# Fitting a minibinder to a BFN domain protein

The surface covered here belongs to a BFN domain-containing protein from Eggerthellaceae. It combines strands bearing hydrophobic side chains, the loops beside them, and a helical C-terminal stretch rich in leucine and phenylalanine. An 86-residue minibinder lays three helices across it.

Target sequence: MIPVTVQTLIVSAAPSPSIIVLQPVEEIVQEGKSRIIPIWVGVNEATQMGIALEKARFSRPMTHDLFLDALTNLDAQIDHVVINDVQGATFFARLTLRQHDRLIDLDARPSDALALAVRQKAPIYIEEDVLERASFPYVLRRTEPEASEAELSEFKKFLEGLAPEDFEG

Starting binder: GAEELIELVEQAIEFLEEFIENVDSKSREEIRELARRLKRWLERLLEEAKEYFKEDENEETYFIFATILLLAEELIKNLLDEYRRQ

Modelled complex:
């Protein structure tokens, strides 16, 4: 299992799918070069991640709050989360709880498991084969990217400047 | 507007299709697989964009999809850097 962290969250207040970007912890310290895992999530899950990442002090009673309260009342805590499979564009997560000396594995949506882990500061992992199958090379960029028409225009020019023969092996 | 965004996503997908087809050496299969993975990711972006912009163009939603597309731009540039390094 490879330790990862939530590198960024791309989210909308309007109902839309969103992206959670994971990054291997050890590759963060190797400045300048890393891999990322972009995970598609639903709008409610993205909102929960925004709250968990301390962006929203706008607390509302959430299903996640009830879950965590139940854990506390049962003398249980989140031990860790692992992103343990990917099939197509769909990721799977295992949420491991600790109750005294017992470990209890639950299947969970990655968005729920990740948000709960961030809130409880529990470790997050990805299986090595999932990382190999689902990651992309990434050069570190600004931590607060915001789209602009100028940036999209530059991307269009970039694509138009590429020719297929430039890639013939 | 939304139409221009969708066209740009389609252009990025088309680029990746051509890249995959022209990167023809078995010694570069890992780069080709990475390109296919990125293409599938962009196809998901295209599908979501078309669905959300069918009825309304919302400025906030437009900028979210645009931001996701800029992430894809970074991934494309990194793909090309990896290809050129090999």
């Amino acid at each position: 299992m490879i330790p990862v962290t939530v590198q960024t969250l791309i989210v909308s207040a309007a109902p839309s799918p969103s992206i959670i970007v994971l990054q291997p912890v050890e590759e963060i310290v190797q400045e300048g070069k890393s891999r990322i895992i972009p995970i598609w999530v639903g709008v409610n899950e993205a909102t929960q991640m925004g709250i968990a990442l301390e962006k929203a002090r706008f607390s509302r009673p959430m299903t996640h709050d009830l879950f965590l309260d139940a854990l506390t009342n049962l003398d249980a805590q989140i031990d860790h989360v692992v992103i343990n499979d990917v099939q197509g564009a769909t990721f799977f997560a295992r949420l491991t709880l600790r109750q005294h000396d017992r470990l209890i594995d639950l299947d969970a949506r990655p968005s729920d498991a990740l948000a709960l882990a961030v809130r409880q500061k529990a470790p997050i992992y990805i299986e090595e084969d999932v990382l190999e199958r689902a990651s992309f090379p990434y050069v570190l960029r600004r931590t607060e990217p915001e789209a602009s028409e100028a940036e999209l225009s530059e991307f269009k020019k970039f694509l138009e400047g590429l020719a297929p023969e430039d890639f013939e092996g | 507007g939304a139409e221009e965004l969708i066209e740009l996503v389609e252009q990025a997908i088309e680029f990746l299709e051509e890249f995959i087809e022209n990167v023809d050496s078995k010694s570069r299969e890992e780069i080709r697989e990475l390109a296919r993975r990125l293409k599938r990711w962009l196809e998901r972006l295209l599908e979501e964009a078309k669905e959300y912009f069918k009825e309304d163009e919302n400025e906030e939603t437009y900028f979210i999809f645009a931001t996701i597309l800029l992430l894809a731009e970074e991934l494309i540039k990194n793909l090309l850097d990896e290809y050129r390094r090999q």

Nothing here is measured in a lab: the structures are computed, and each outcome rests on a prediction model's score for the interface. Every trial mutates the best binder so far, called the working design, and is compared with it.

## Trial 1: R44L/F63W/N78L/Y83R

Binder Arg44, in helix 2, rests on target Trp40. In helix 3, Phe63 touches target Ala147, while Asn78 and Tyr83 hydrogen-bond to the target backbone at Pro137 and Phe167, respectively.

The variant is inferior by the score, with no reliable pose. Losing those hydrogen bonds may contribute, but no single mutation can be blamed.

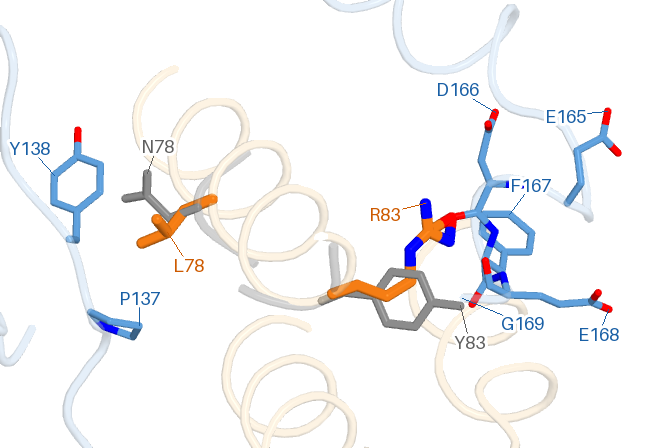
Y83R and N78L near target Pro137, Tyr138 and Phe167, with old side chains gray, new ones orange and target residues blue. Each close-up shows one of several predicted models, with close polar atoms joined by dashes; some don't hold up in repeat predictions, and the text doesn't count them.

## Trial 2: N78D

Besides its hydrogen bond to target Pro137, binder Asn78 leans on target Tyr138.

Aspartate is predicted to weaken binding, and the placement becomes uncertain. It keeps asparagine's shape but cannot donate a hydrogen bond, and its charge may sit poorly beside a backbone carbonyl.

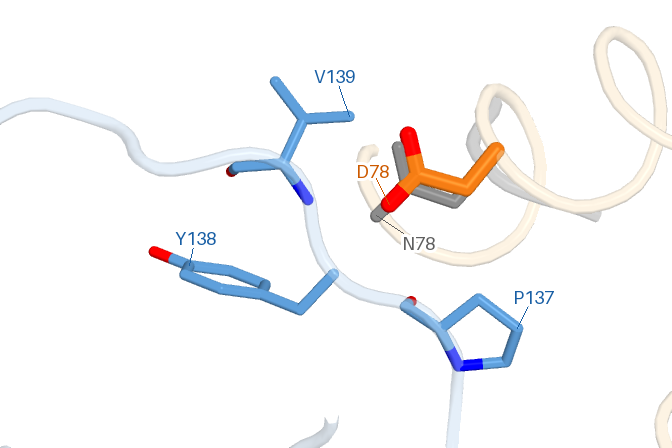
N78D, overlaid on the earlier pose, beside target Pro137, Tyr138 and Val139.

## Trial 3: K77P

Binder Lys77 lies in helix 3, against target Phe158.

By the score, proline is inferior, and no dependable pose emerges. Proline lacks the backbone NH a helix needs, so it probably distorts this one.

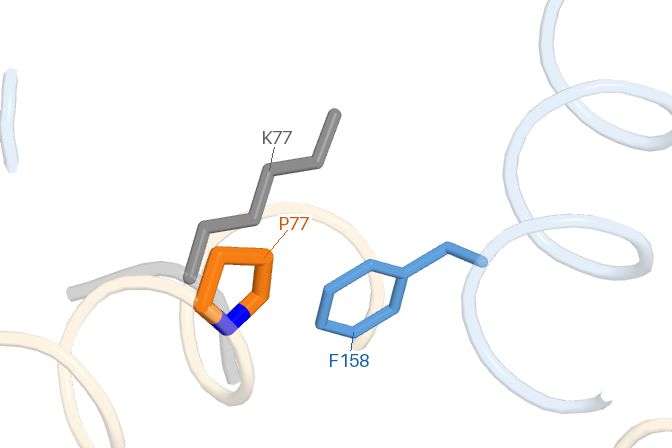
K77P next to target Phe158.

## Trial 4: L69P

Two turns earlier, binder Leu69 contacts target Phe155.

Predicted binding weakens sharply, leaving the complex unresolved. A proline here likely both removes hydrophobic packing and kinks the helix that makes much of the interface.

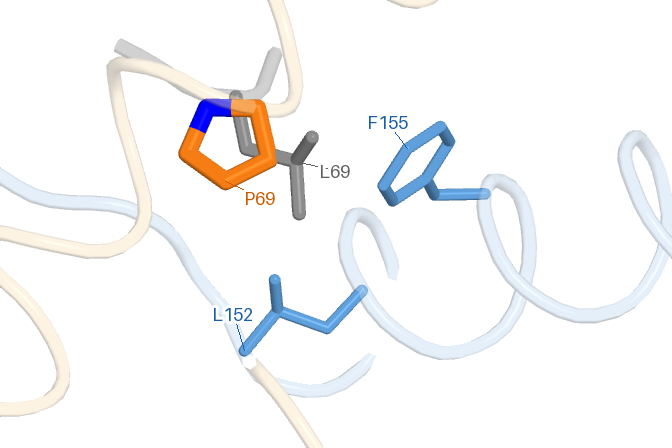
L69P with target Leu152 and Phe155.

## Trial 5: F19L/E48T/E60K/A66R

These mutations span all three helices. Binder Phe19 meets target Phe167, Glu48 meets target Pro17, Glu60 meets target Ala13, and Ala66 meets target Leu152.

The combination is far inferior by the score and cannot be placed confidently. A long, charged arginine facing a leucine is one suspect, though nothing isolates it.

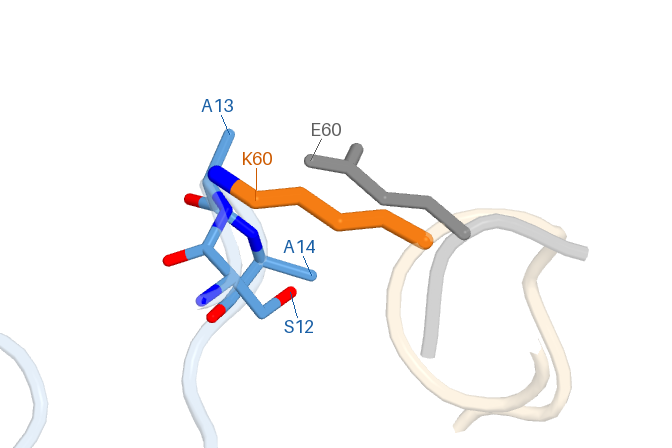
E60K, superimposed on the earlier pose, near target Ser12, Ala13 and Ala14.

## Trial 6: L34R/F63I/A66I/L69V

Binder Leu34, in helix 2, sits on target Pro137. Phe63, Ala66 and Leu69 contact target Ala147, Leu152 and Phe155, respectively.

The model predicts much weaker binding and offers no trustworthy pose. The new charge may disrupt a nonpolar contact, and three added beta-branched residues could strain helix 3.

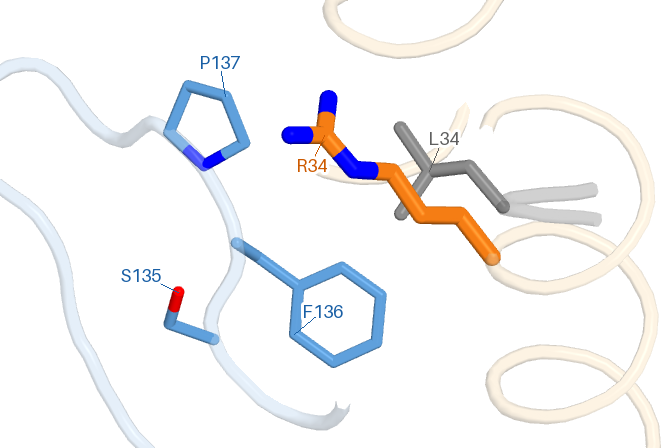
L34R beside target Ser135, Phe136 and Pro137.

## Trial 7: V23Y

Binder Val23, in the loop after helix 1, only grazes target Phe167.

The score is essentially unchanged, and the working design stays. Tyrosine also just brushes Phe167 while nearby contacts reshuffle, suggesting that this peripheral position has little use for a ring.

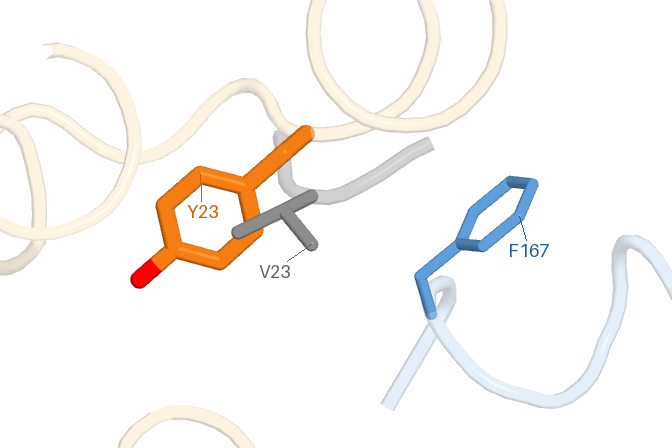
V23Y near target Phe167.

## Trial 8: W41F

Binder Trp41, in helix 2, nestles against target Ile19, Pro38 and Trp40.

In this design, phenylalanine is predicted to weaken binding. It is smaller but still aromatic, and without a reliable pose the contacts cannot explain the loss.

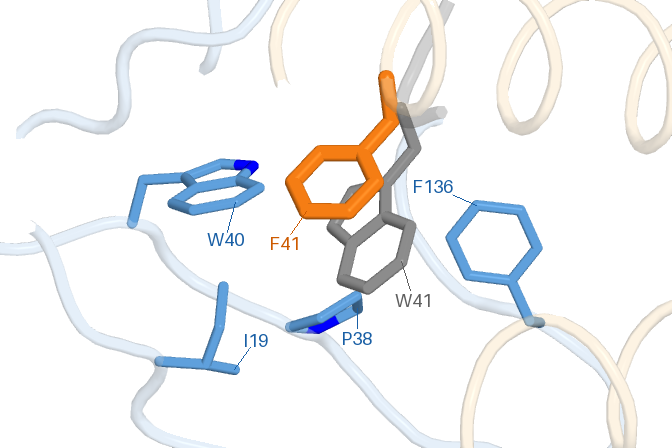
W41F, laid over the earlier pose, among target Ile19, Pro38, Trp40 and Phe136.

## Trial 9: N22H

At the end of helix 1, binder Asn22 touches target Phe167 and Glu168.

Histidine is superior by the score, and N22H enters the working design. It keeps both contacts and reaches target Pro164, plausibly because a flat ring packs well against proline. Farther away, binder Asp81 gains a salt bridge to target Arg141.

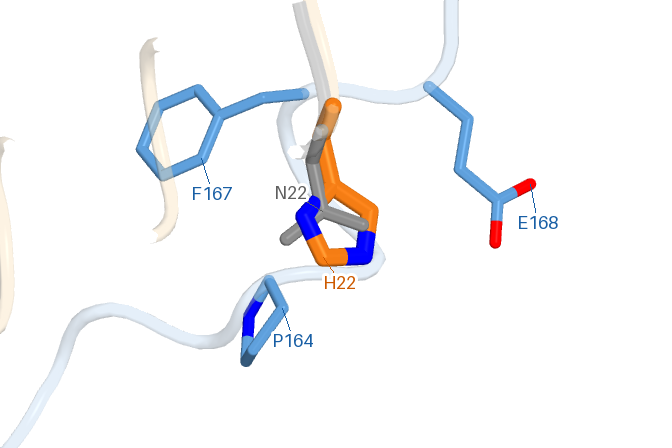
N22H with target Pro164, Phe167 and Glu168.

## Trial 10: T67S/I68M/E73A/L79I

All four sit in helix 3. Binder Thr67 touches target Ile10 and hydrogen-bonds to the backbone of target Ala147. Ile68 contacts target Ile10, Ile19 and Trp40, Glu73 lies against target Phe155, and Leu79 has no steady partner.

Together they are predicted to strengthen binding, and all are carried forward. Ser67 adds a hydrogen bond to the backbone of target Pro145, and Met68 trades target Ile10 for Pro17 and Ser18. Ala73 still meets target Phe155, Ile79 remains unengaged, and binder Glu74 forms a salt bridge with target Arg141. Methionine's flexibility and the removal of a charge beside an aromatic ring may help, but the credit cannot be divided.

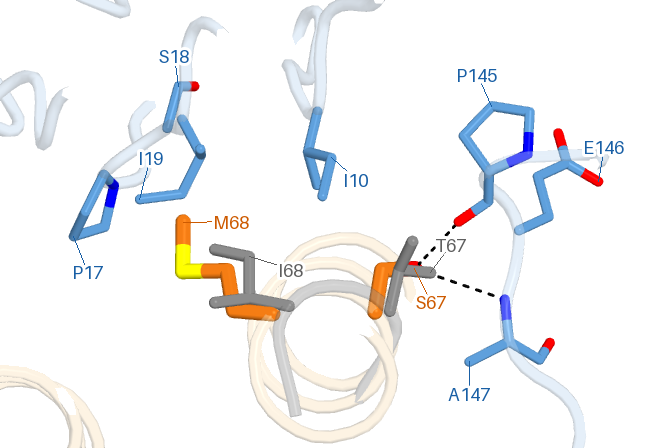
I68M and T67S near target Ile10, Pro17, Ser18, Ile19, Pro145 and Ala147.

## Trial 11: F63I

Binder Phe63, early in helix 3, rests on target Ala147.

Predicted binding holds about level, so the mutation is not kept. Isoleucine touches target Glu146 instead, and this loop contact appears not to require an aromatic ring.

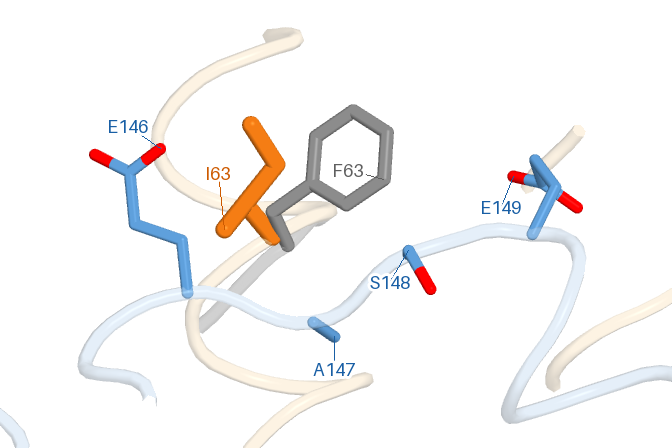
F63I beside target Glu146 and Ala147.

## Trial 12: L45E

Binder Leu45, in helix 2, presses on target Trp40.

Glutamate is greatly inferior by the score, and no convincing pose remains. The likely cost is burying a carboxylate, which prefers water, against tryptophan's nonpolar surface.

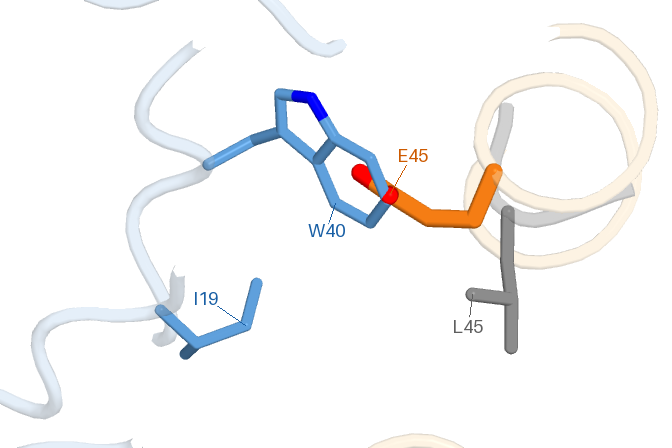
L45E, placed on the earlier pose, with target Ile19 and Trp40.

## Trial 13: E74Y

In the working design, binder Glu74 pairs with the positive charge of target Arg141.

Tyrosine is predicted to weaken binding greatly. The salt bridge disappears, the ring only skims target Tyr138 and Leu140, and binder contacts with target Val11, Ala13 and Pro17 are lost. These distant losses suggest that a bulky ring disturbs how helix 3 sits.

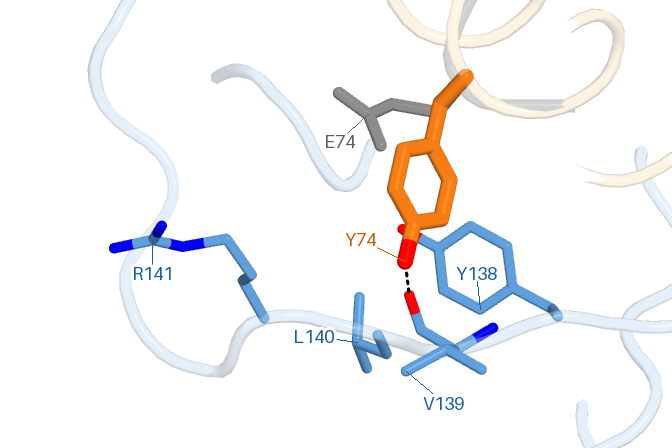
E74Y near target Tyr138, Val139, Leu140 and Arg141.

## Trial 14: F63E/A66L/A73G/L80N

Along helix 3, binder Phe63 touches target Ala147, Ala66 touches target Leu152, and Ala73 touches target Phe155. Leu80 lies against target Phe158 and Phe167.

The score rates this variant inferior. Leu66 adds a contact with target Ala147, but Glu63, Gly73 and Asn80 hardly reach their partners, and binder Leu8 and Ala12 lose target Phe155. Thinner hydrophobic packing is a plausible shared cause.

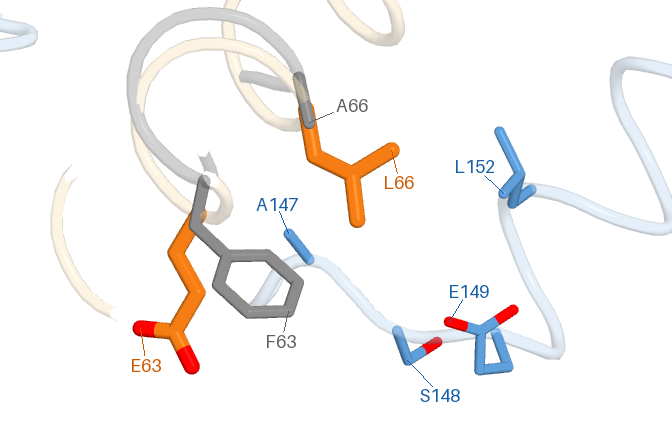
A66L and F63E by target Ala147, Ser148, Glu149 and Leu152.

## Trial 15: W41F

Binder Trp41 still contacts target Ile19, Pro38 and Trp40, but the design now carries the mutations from trials 9 and 10.

This time phenylalanine is predicted to strengthen binding, and it joins the working design. It keeps the same partners, so its contacts do not explain the reversal from trial 8. Binder Met68 also touches target Ile19 and Trp40, and may have changed which ring fits best.

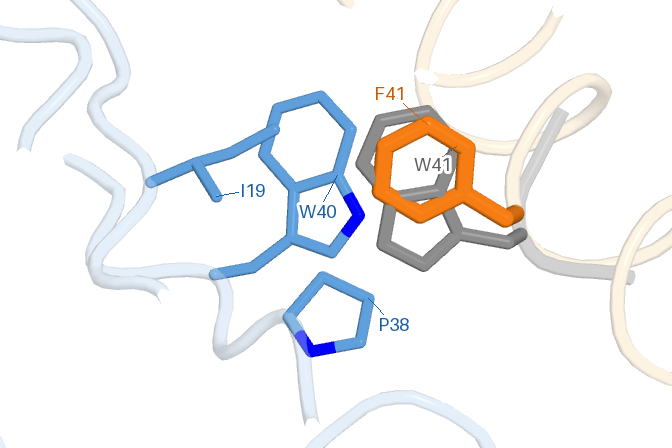
W41F against target Ile19, Pro38 and Trp40.

## Trial 16: L8V

Binder Leu8, in helix 1, spans target Leu152, Phe155 and Lys156.

Valine proves inferior by the score. It no longer reaches target Leu152, probably because it is shorter, and a new salt bridge between binder Glu7 and target Lys156 does not make up the difference.

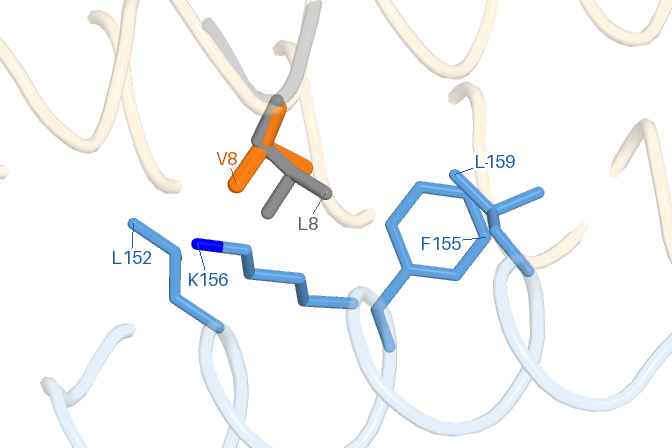
L8V with target Leu152, Phe155, Lys156 and Leu159.

## Trial 17: E74N/L75I/N78G

Binder Glu74 now hydrogen-bonds to target Tyr138 and touches target Arg141. Leu75 contacts target Ile36 and Phe136, and Asn78 retains its hydrogen bond to target Pro137.

The trio is superior by the score and is carried forward. Asn74 lies against target Tyr138 and Arg141, with a backbone-to-backbone hydrogen bond to target Val139. Gly78 makes little contact, while Ile75 adds target Tyr138 and binder Leu71 gains target Ile19 and Val21. Smaller residues may let the helix settle closer to the strands, although none is tested alone. Neither an acid at 74 nor the Asn78 hydrogen bond appears indispensable.

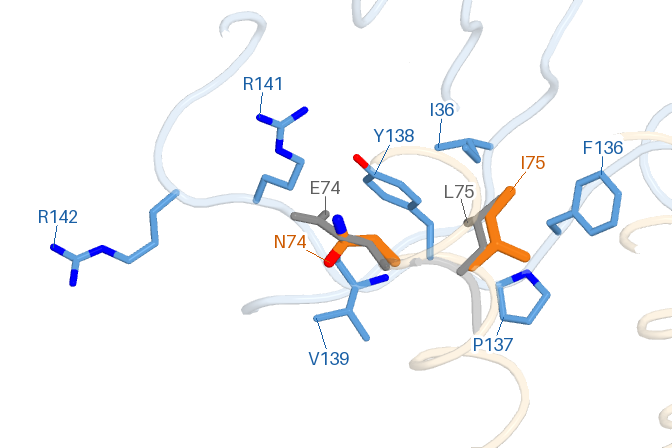
L75I and E74N among target Ile36, Phe136, Tyr138, Val139 and Arg141.

## Trial 18: M68F/L71Q/L80M/D81Y

Binder Met68 covers target Ile10, Ser18, Ile19 and Trp40, and Leu71 nestles among target Ile10, Ile19, Val21, Ile36 and Tyr138. Leu80 meets target Phe158 and Phe167, while Asp81 scarcely reaches target Val139.

Binding is predicted to weaken severely, with no credible pose, and the working design stands. A polar glutamine in such hydrophobic surroundings is a likely culprit, though the rigid ring at 68 or the other mutations could contribute.

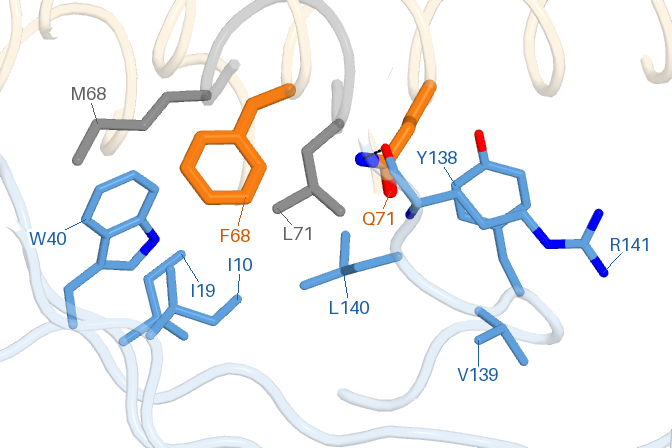
L71Q and M68F near target Ile10, Ile19, Trp40 and Tyr138.

## What this target wants from a binder

The best design carries N22H/W41F/T67S/I68M/E73A/E74N/L75I/N78G/L79I. It is far superior to the start by the score, and its interface is predicted with confidence.

Final binder: GAEELIELVEQAIEFLEEFIEHVDSKSREEIRELARRLKRFLERLLEEAKEYFKEDENEETYFIFASMLLLAANIIKGILDEYRRQ

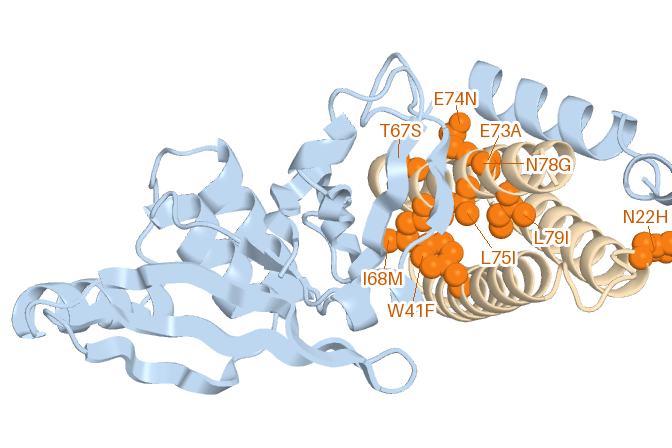
The final complex, with the target pale blue, the binder pale orange and side chains that differ from the start as orange spheres.

The predictions favor hydrophobic coverage of two regions. On the strands, binder Phe41, Leu45, Met68, Leu71 and Ile75 cover target Ile10, Ile19, Ile36, Trp40, Phe136 and Tyr138. Position 41 takes an aromatic ring whose preferred size depends on the rest of the design. On the C-terminal stretch, binder Leu8, Phe15, Leu69 and Leu80 supply sizeable nonpolar side chains to target Leu152, Phe155, Phe158, Leu159 and Phe167.

Around these regions, the model favors histidine at binder position 22 and, as a set, Asn74, Ile75 and Gly78 beside the target's Phe136–Val139 strand. Binder Arg37 and Tyr83 hydrogen-bond to the target backbone in both the starting and final designs, while positions 23 and 63 tolerate some change.

The predictions argue against proline within helix 3, an acid at 45 or 78, a bulky ring at 74 and a shorter side chain at 8. Polar replacements at 71 and 80 also look risky, though they are tested only alongside other mutations.